A nanobody against the molecular chaperone Tir

A glutamate on one strand of the bacterial molecular chaperone Tir offered a charged partner in a binding site otherwise rich in leucines, valines and small polar residues. This walk through a series of swaps follows a nanobody modelled against that site. All structures and outcomes were computed rather than measured, with each swap judged from its predicted interface.

Target sequence: MKTGQDIEGYLIKMGVSYDELGADTWMIRDYEEHVENLVVTLNDPVVLFSVKLADIPDGCDRLRLYEELLRLNAAEMVHGAYGLEGNSIVATDTLQAENLDFNEFQASVDALNLSITTHYRRLAPFLSRGPKAKA

Starting nanobody: QVQLQESGGGLVQPGGSLRLSCAASGDISSFHILGWYRQSPGKQRELVATINRNGKTGHVYSVKGRFTISRENAKNAWYLQMNSLKPEDTGVYYCHAFSVAEGDSWGQGTQVTVSS

Structure prediction before any mutation:
Amino acid sequence: MKTGQDIEGYLIKMGVSYDELGADTWMIRDYEEHVENLVVTLNDPVVLFSVKLADIPDGCDRLRLYEELLRLNAAEMVHGAYGLEGNSIVATDTLQAENLDFNEFQASVDALNLSITTHYRRLAPFLSRGPKAKA
Amino acid sequence: QVQLQESGGGLVQPGGSLRLSCAASGDISSFHILGWYRQSPGKQRELVATINRNGKTGHVYSVKGRFTISRENAKNAWYLQMNSLKPEDTGVYYCHAFSVAEGDSWGQGTQVTVSS
């Protein structure tokens, strides 16, 4: 069984800056340029990871955006999936806590960071306002 | 950004009880952390209690066993039951919510005064 001390130990071993938010919840700050606040929650029997990719602006083509997100989930996610939370796109992952080790923990954090940094530019056209007549 | 509003503060004698409520203008089920902070005169704002979206709670040592945080997602609200109140619990209590999507949200604060 993993405890909060085990999770904090992994964060220390990774050498990341993090905040303790209480209730077995931690936030990794400033891990990558496009990955500012990655949240880790120990909620036995799982460990949950969450990070925001972007806010959804007014006037974008939401149907095209959501279709692209679903296609990314099906074909291009090593771990986890994109989803919607409020008016934001988030990436999440879930691991079983029972057999979790440092390598699996680090892999989930790194996979989410990779997904966001890789897909950020690919999603940028879908996050802009609809096309306008422009020279 | 959700709007948060505290209620339930007031004047109470030592040993008494109060129940603080935080009402949110929108859905709270997705917030990673809901919490209560307090600020005593001349001190920095400090964490009192938190509850995550799966119902796990945390309380600072000085209030453990006396204060209990709880939540009602259906009402977009969470609560702080404060029992066995002491003069040192006097302060302004703020509700707080955090998610990766919305960042931090804070209430305006409610005064709790524990005095004879």

Numbering runs sequentially along each chain, not by an antibody scheme. The glutamate, target E85, initially met all three binding loops, through S30 in CDR1, R53 in CDR2 and A101 in CDR3. Every swap was made in the binder, starting from the best design so far.

The first step, H32F/V100I, sent computed binding far down. H32 in CDR1 had rested against target V39 and hydrogen-bonded to S50, while V100 in CDR3 lay on target V39, S50 and V51. The variant could not be placed reliably. Phenylalanine cannot make histidine's hydrogen bond, which offers one possible explanation. Neither swap was kept.

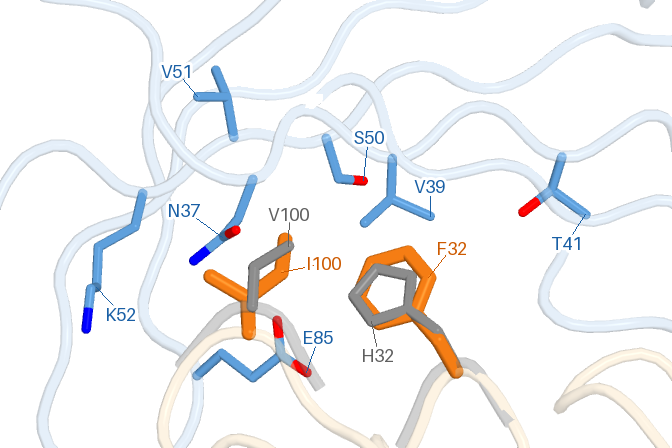
H32F/V100I is shown with the old side chains in gray, the new ones in orange and target residues, including V39, S50 and V51, in blue. In every panel, a dashed line is a polar contact in that particular model; a bond that most other predictions lack is treated as absent in the text.

With I33M/R53K, the nanobody was expected to be a much weaker binder. I33 in CDR1 had touched target T25, and R53 had formed a salt bridge with target E85. Both swaps preserved the general chemistry but changed the shape, and no dependable pose emerged to show which mattered. The starting design stayed.

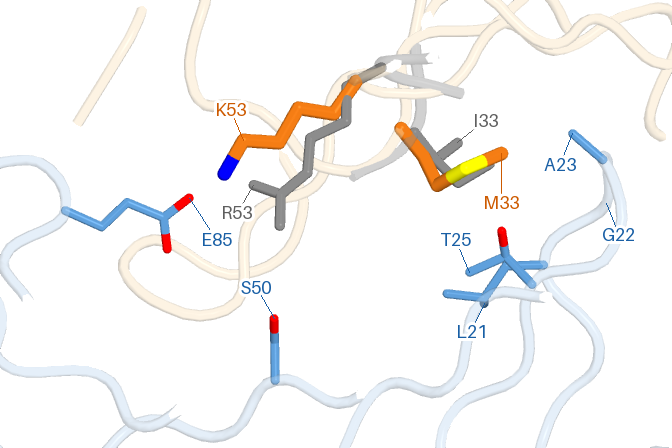
I33M/R53K is shown near target T25 and E85.

N54G/V100I/A101S raised computed binding. The larger I100 retained valine's contacts and also reached target K52 and V90, plausibly filling that largely nonpolar patch better. In CDR2, G54 gave up a hydrogen bond to target N43, while S101 in CDR3 stayed against target E85 without alanine's backbone bond to K52. Binder N52 gained contact with target T41, and binder F98 lost target V39. All three swaps were carried forward, their separate contributions unknown. Since V100I was tolerated here, H32F became the likelier culprit in the first step.

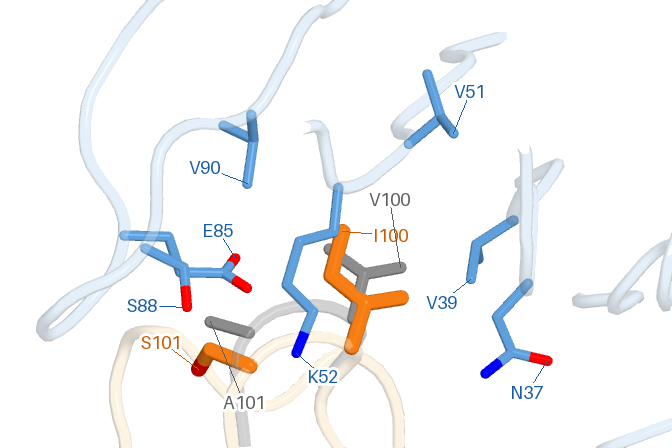
V100I and A101S are shown among target V39, V51, K52, E85 and V90.

Next came G58D/F98Y, and computed binding went up. Glycine at CDR2 position 58 had only grazed target A23, whereas aspartate supplied a side chain to rest against that loop residue. Y98 in CDR3 lay on target L21 and M27, just as phenylalanine had. The fuller A23 contact may have helped, though the swaps were not separated. Both joined the best design so far.

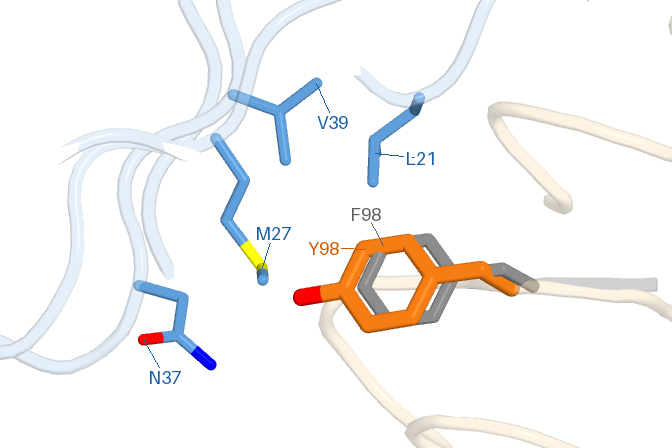
F98Y is shown beside target L21, M27, N37 and V39.

The pair I33L/D58S was expected to give a weaker binder. L33 touched target L21 and T25, as isoleucine by then did, and S58 still met target A23. Only binder N52's packing against A23 was lost, so the contacts explained little of the decline. I33 and D58 were retained.

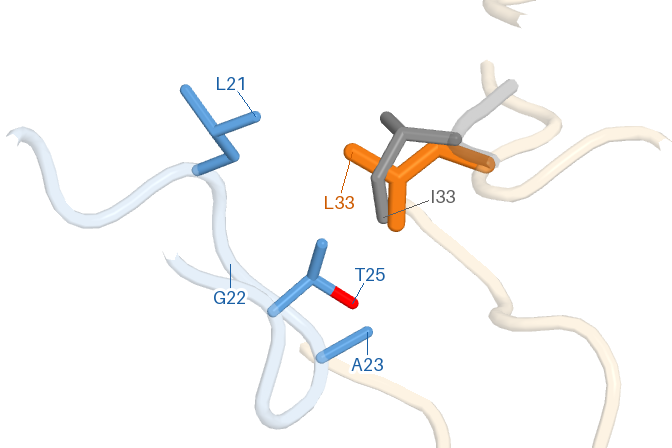
I33L is shown next to target L21, G22, A23 and T25.

For I33L/D58I, computed binding fell steeply, and the variant was dropped. It had no reliable pose to compare with the earlier contacts at target L21, T25 and A23. However, it differed from the preceding variant only at position 58, so isoleucine there accounted for the further fall. A branched hydrophobic group may suit the edge of this target loop less well than a small polar one.

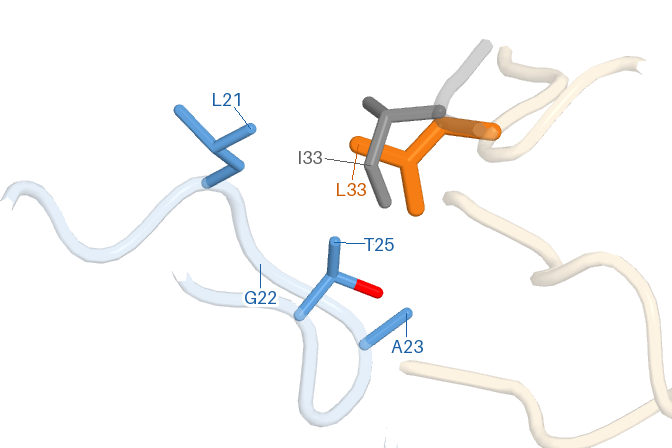
I33L is drawn with target L21 and T25 and the intervening G22 and A23.

T50I/D58L was expected to make a far weaker binder and was set aside. T50 in CDR2 had sat against target G22 and hydrogen-bonded to the backbone of A23. The variant's placement was uncertain, but isoleucine lacks threonine's hydroxyl, and leucine again put hydrophobic bulk at position 58. Either could have been responsible.

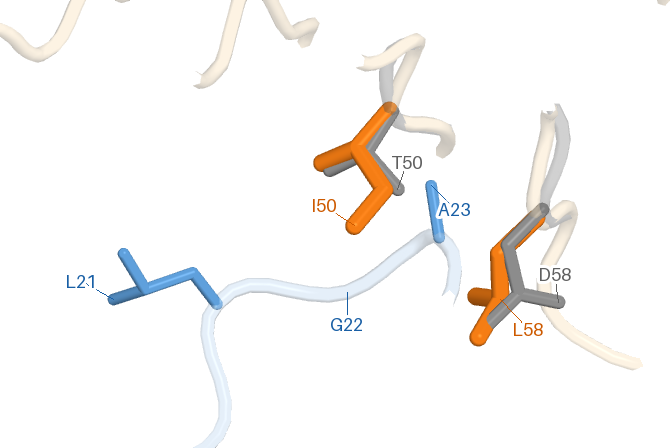
T50I/D58L is overlaid on the earlier design's pose beside target L21, G22 and A23.

In CDR3, Y98R/I100M lowered computed binding greatly. R98 kept contact with target M27 but lost L21. M100 preserved isoleucine's contacts, including a backbone hydrogen bond to target K52, and added one to E85. A charge beside nonpolar residues, or the cost of ordering a flexible methionine, may have outweighed that extra bond. Neither swap went forward.

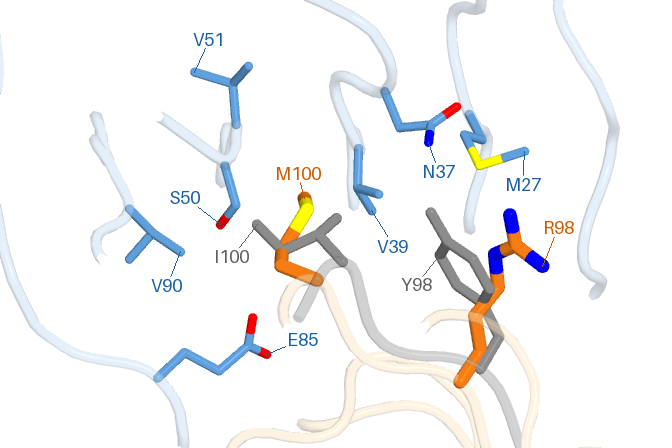
Y98R/I100M is shown with target M27, V39, S50, V51, E85 and V90.

In CDR2, R53V/G54L produced what was expected to be a stronger binder. V53 exchanged the salt bridge with target E85 for contact with T41. Where glycine had scarcely reached target N43, L54 spread across T41, L42, N43, V46 and L48 and made a backbone hydrogen bond to N43. Burying leucine on this partly hydrophobic surface was a plausible source of the gain. New hydrogen bonds also linked binder S30 to target E85, binder H32 to target S50, and binder N52 to the target L42 backbone. Meanwhile, N52 stopped packing against target A23, and I100 lost its backbone bond to target K52. This became the best design so far.

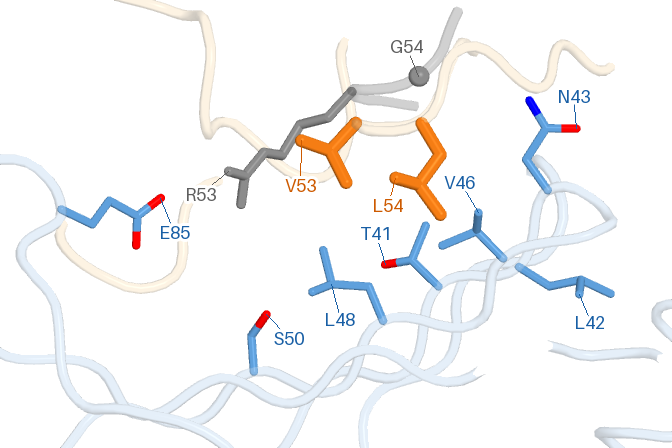
R53V/G54L is shown with target T41, L42, N43, V46, L48 and E85.

After Y98A/I100L, computed binding rose. A98 made no lasting target contact, so the ring that had covered target L21 and M27 appeared dispensable in this setting. L100 lay on target V39, S50, V51 and V90, with backbone hydrogen bonds to both K52 and E85. Binder F31 came against E85 and S101 gained a hydrogen bond to it, while binder H32 reached target T25 but lost its bond to S50. Removing the ring may have let the loops settle differently. Both swaps were kept.

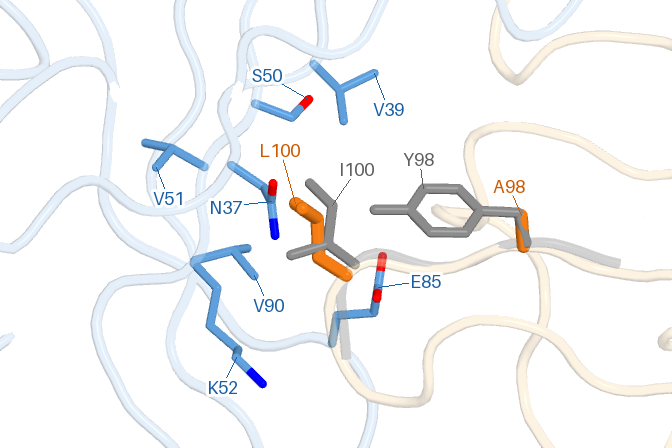
Y98A/I100L is shown among target V39, S50, V51, K52, E85 and V90.

K56R/L100I brought a large drop in computed binding and was discarded. K56 in CDR2 had touched target N43 and formed a salt bridge with D24, and L100 had occupied the valine-rich patch. No trustworthy pose showed the new contacts. Isoleucine had served at position 100 before, which cast suspicion on arginine, although that was before A98 arrived.

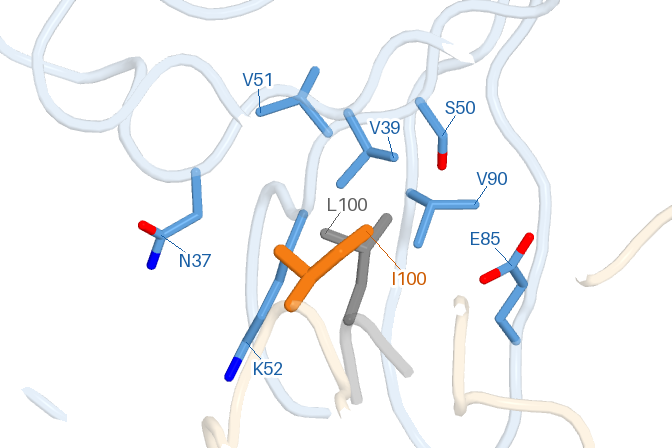
L100I is shown facing target V39, S50, V51 and V90.

Carrying S30R/K56R, the nanobody was expected to bind far more weakly, so S30 and K56 stayed. Serine had hydrogen-bonded to target E85, and although arginine could in principle pair with that glutamate, the variant found no convincing placement. K56R had now featured in two steep declines, suggesting that its broader charged group fitted poorly near target D24, but it was never tested alone.

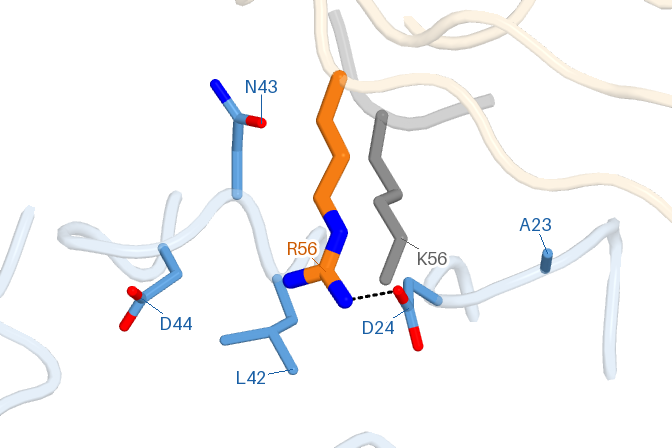
K56R is shown near target A23, D24, N43 and D44.

Computed binding with S30T/L54G went down. T30 preserved serine's hydrogen bond and contact with target E85. G54 kept the backbone bond to target N43 but surrendered all of leucine's packing, and binder K56 also lost touch with N43. The missing leucine side chain was therefore the likelier cause. The best design so far was unchanged.

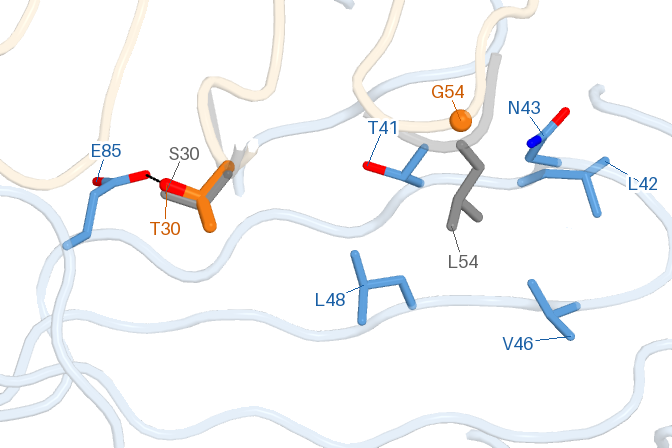
S30T/L54G is shown with target T41, N43, V46, L48 and E85.

The CDR1 pair S30K/F31Y was expected to yield a weaker binder and was not adopted. K30 lay against target E85 but lost serine's hydrogen bond and formed no salt bridge, while Y31 only brushed the glutamate that phenylalanine had rested on. Opposite charges evidently need suitable geometry as well as proximity.

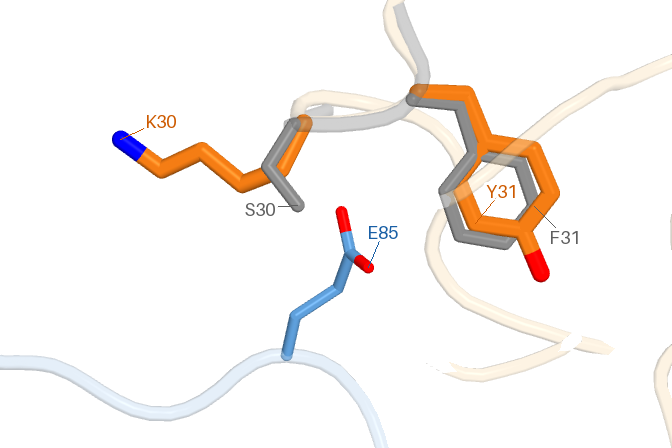
S30K/F31Y is shown beside target E85.

F31R/L54H drove computed binding sharply down. R31 formed a salt bridge with target E85, but H54 held only target T41, N43 and L48, losing L42, V46 and the backbone bond. The nanobody shifted, so that its T50 gained contacts along target L21 to A23, while its H32 left target T25 and V39 and its S30 no longer packed against E85. The more polar histidine may have suited leucine's patch poorly, or the new salt bridge may have favored a poorer pose. Both swaps were rejected.

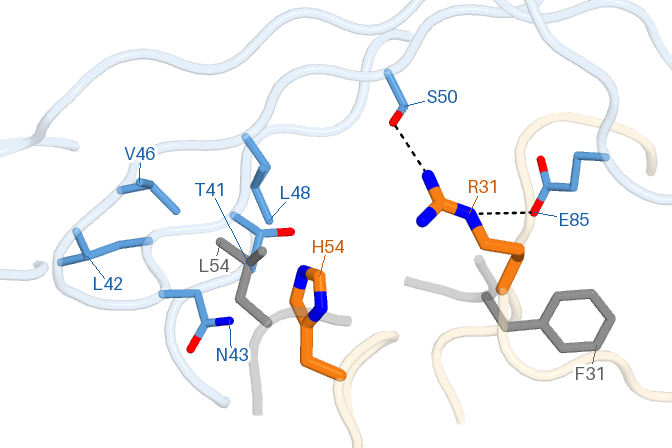
F31R/L54H is shown with target T41, L42, N43, V46, L48 and E85.

With G55A/S99Y, computed binding declined. Before and after, CDR2 position 55 hardly reached target N43, and CDR3 position 99 hardly reached target E85. Binder L100 lost its backbone bond to target K52, hinting at an indirect effect on loop shape. Neither swap was retained.

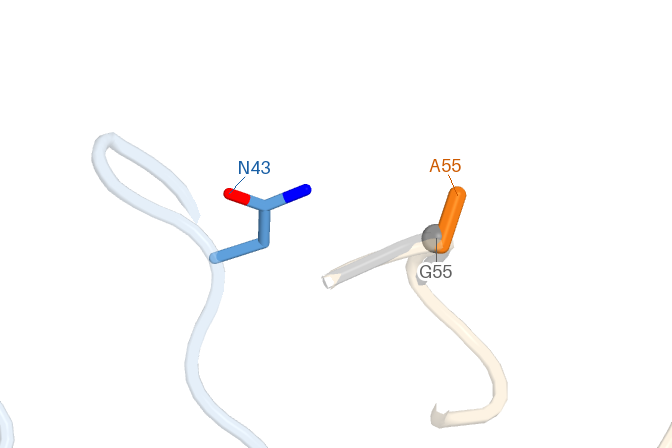
G55A is shown next to target N43.

The best design overall carried R53V/N54L/G58D/F98A/V100L/A101S and was expected to be a far stronger binder than the start, with a confidently predicted interface.

Final nanobody: QVQLQESGGGLVQPGGSLRLSCAASGDISSFHILGWYRQSPGKQRELVATINVLGKTDHVYSVKGRFTISRENAKNAWYLQMNSLKPEDTGVYYCHAASLSEGDSWGQGTQVTVSS

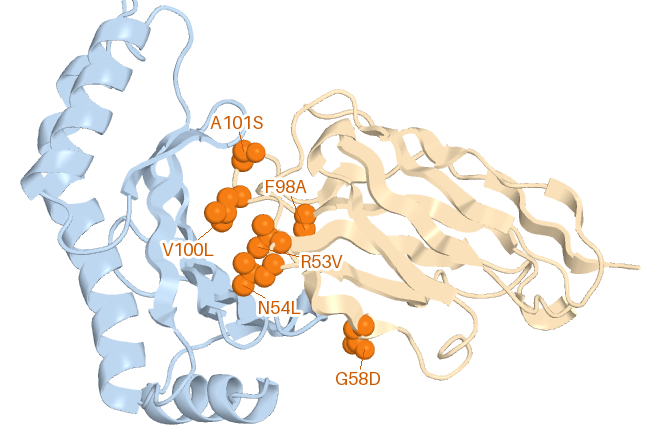
The whole final complex is shown with the target in pale blue, the binder in pale orange and the side chains that differ from the start as orange spheres.

The predictions favored two hydrophobic anchors on the binder: L54 on the target surface around T41, V46 and L48, and L100 on target V39, V51 and V90, with backbone bonds to K52 and E85. Target E85 was best served by small hydrogen-bonding side chains at binder positions 30 and 101, with F31 alongside, and needed no salt bridge. Around target A23 and D24, the favored binder residues were the polar T50, N52, K56 and D58. Binder H32 and I33 covered target T25 and nearby nonpolar residues, while valine sufficed at binder position 53 and alanine at 98.

Because swaps came in groups, most cautions remain inferences. The predictions argued against hydrophobic bulk at binder positions 50 and 58, phenylalanine at 32, glycine or histidine in place of L54, arginine at 56 or 98, and long positive side chains at 30 or 31, despite the nearby glutamate.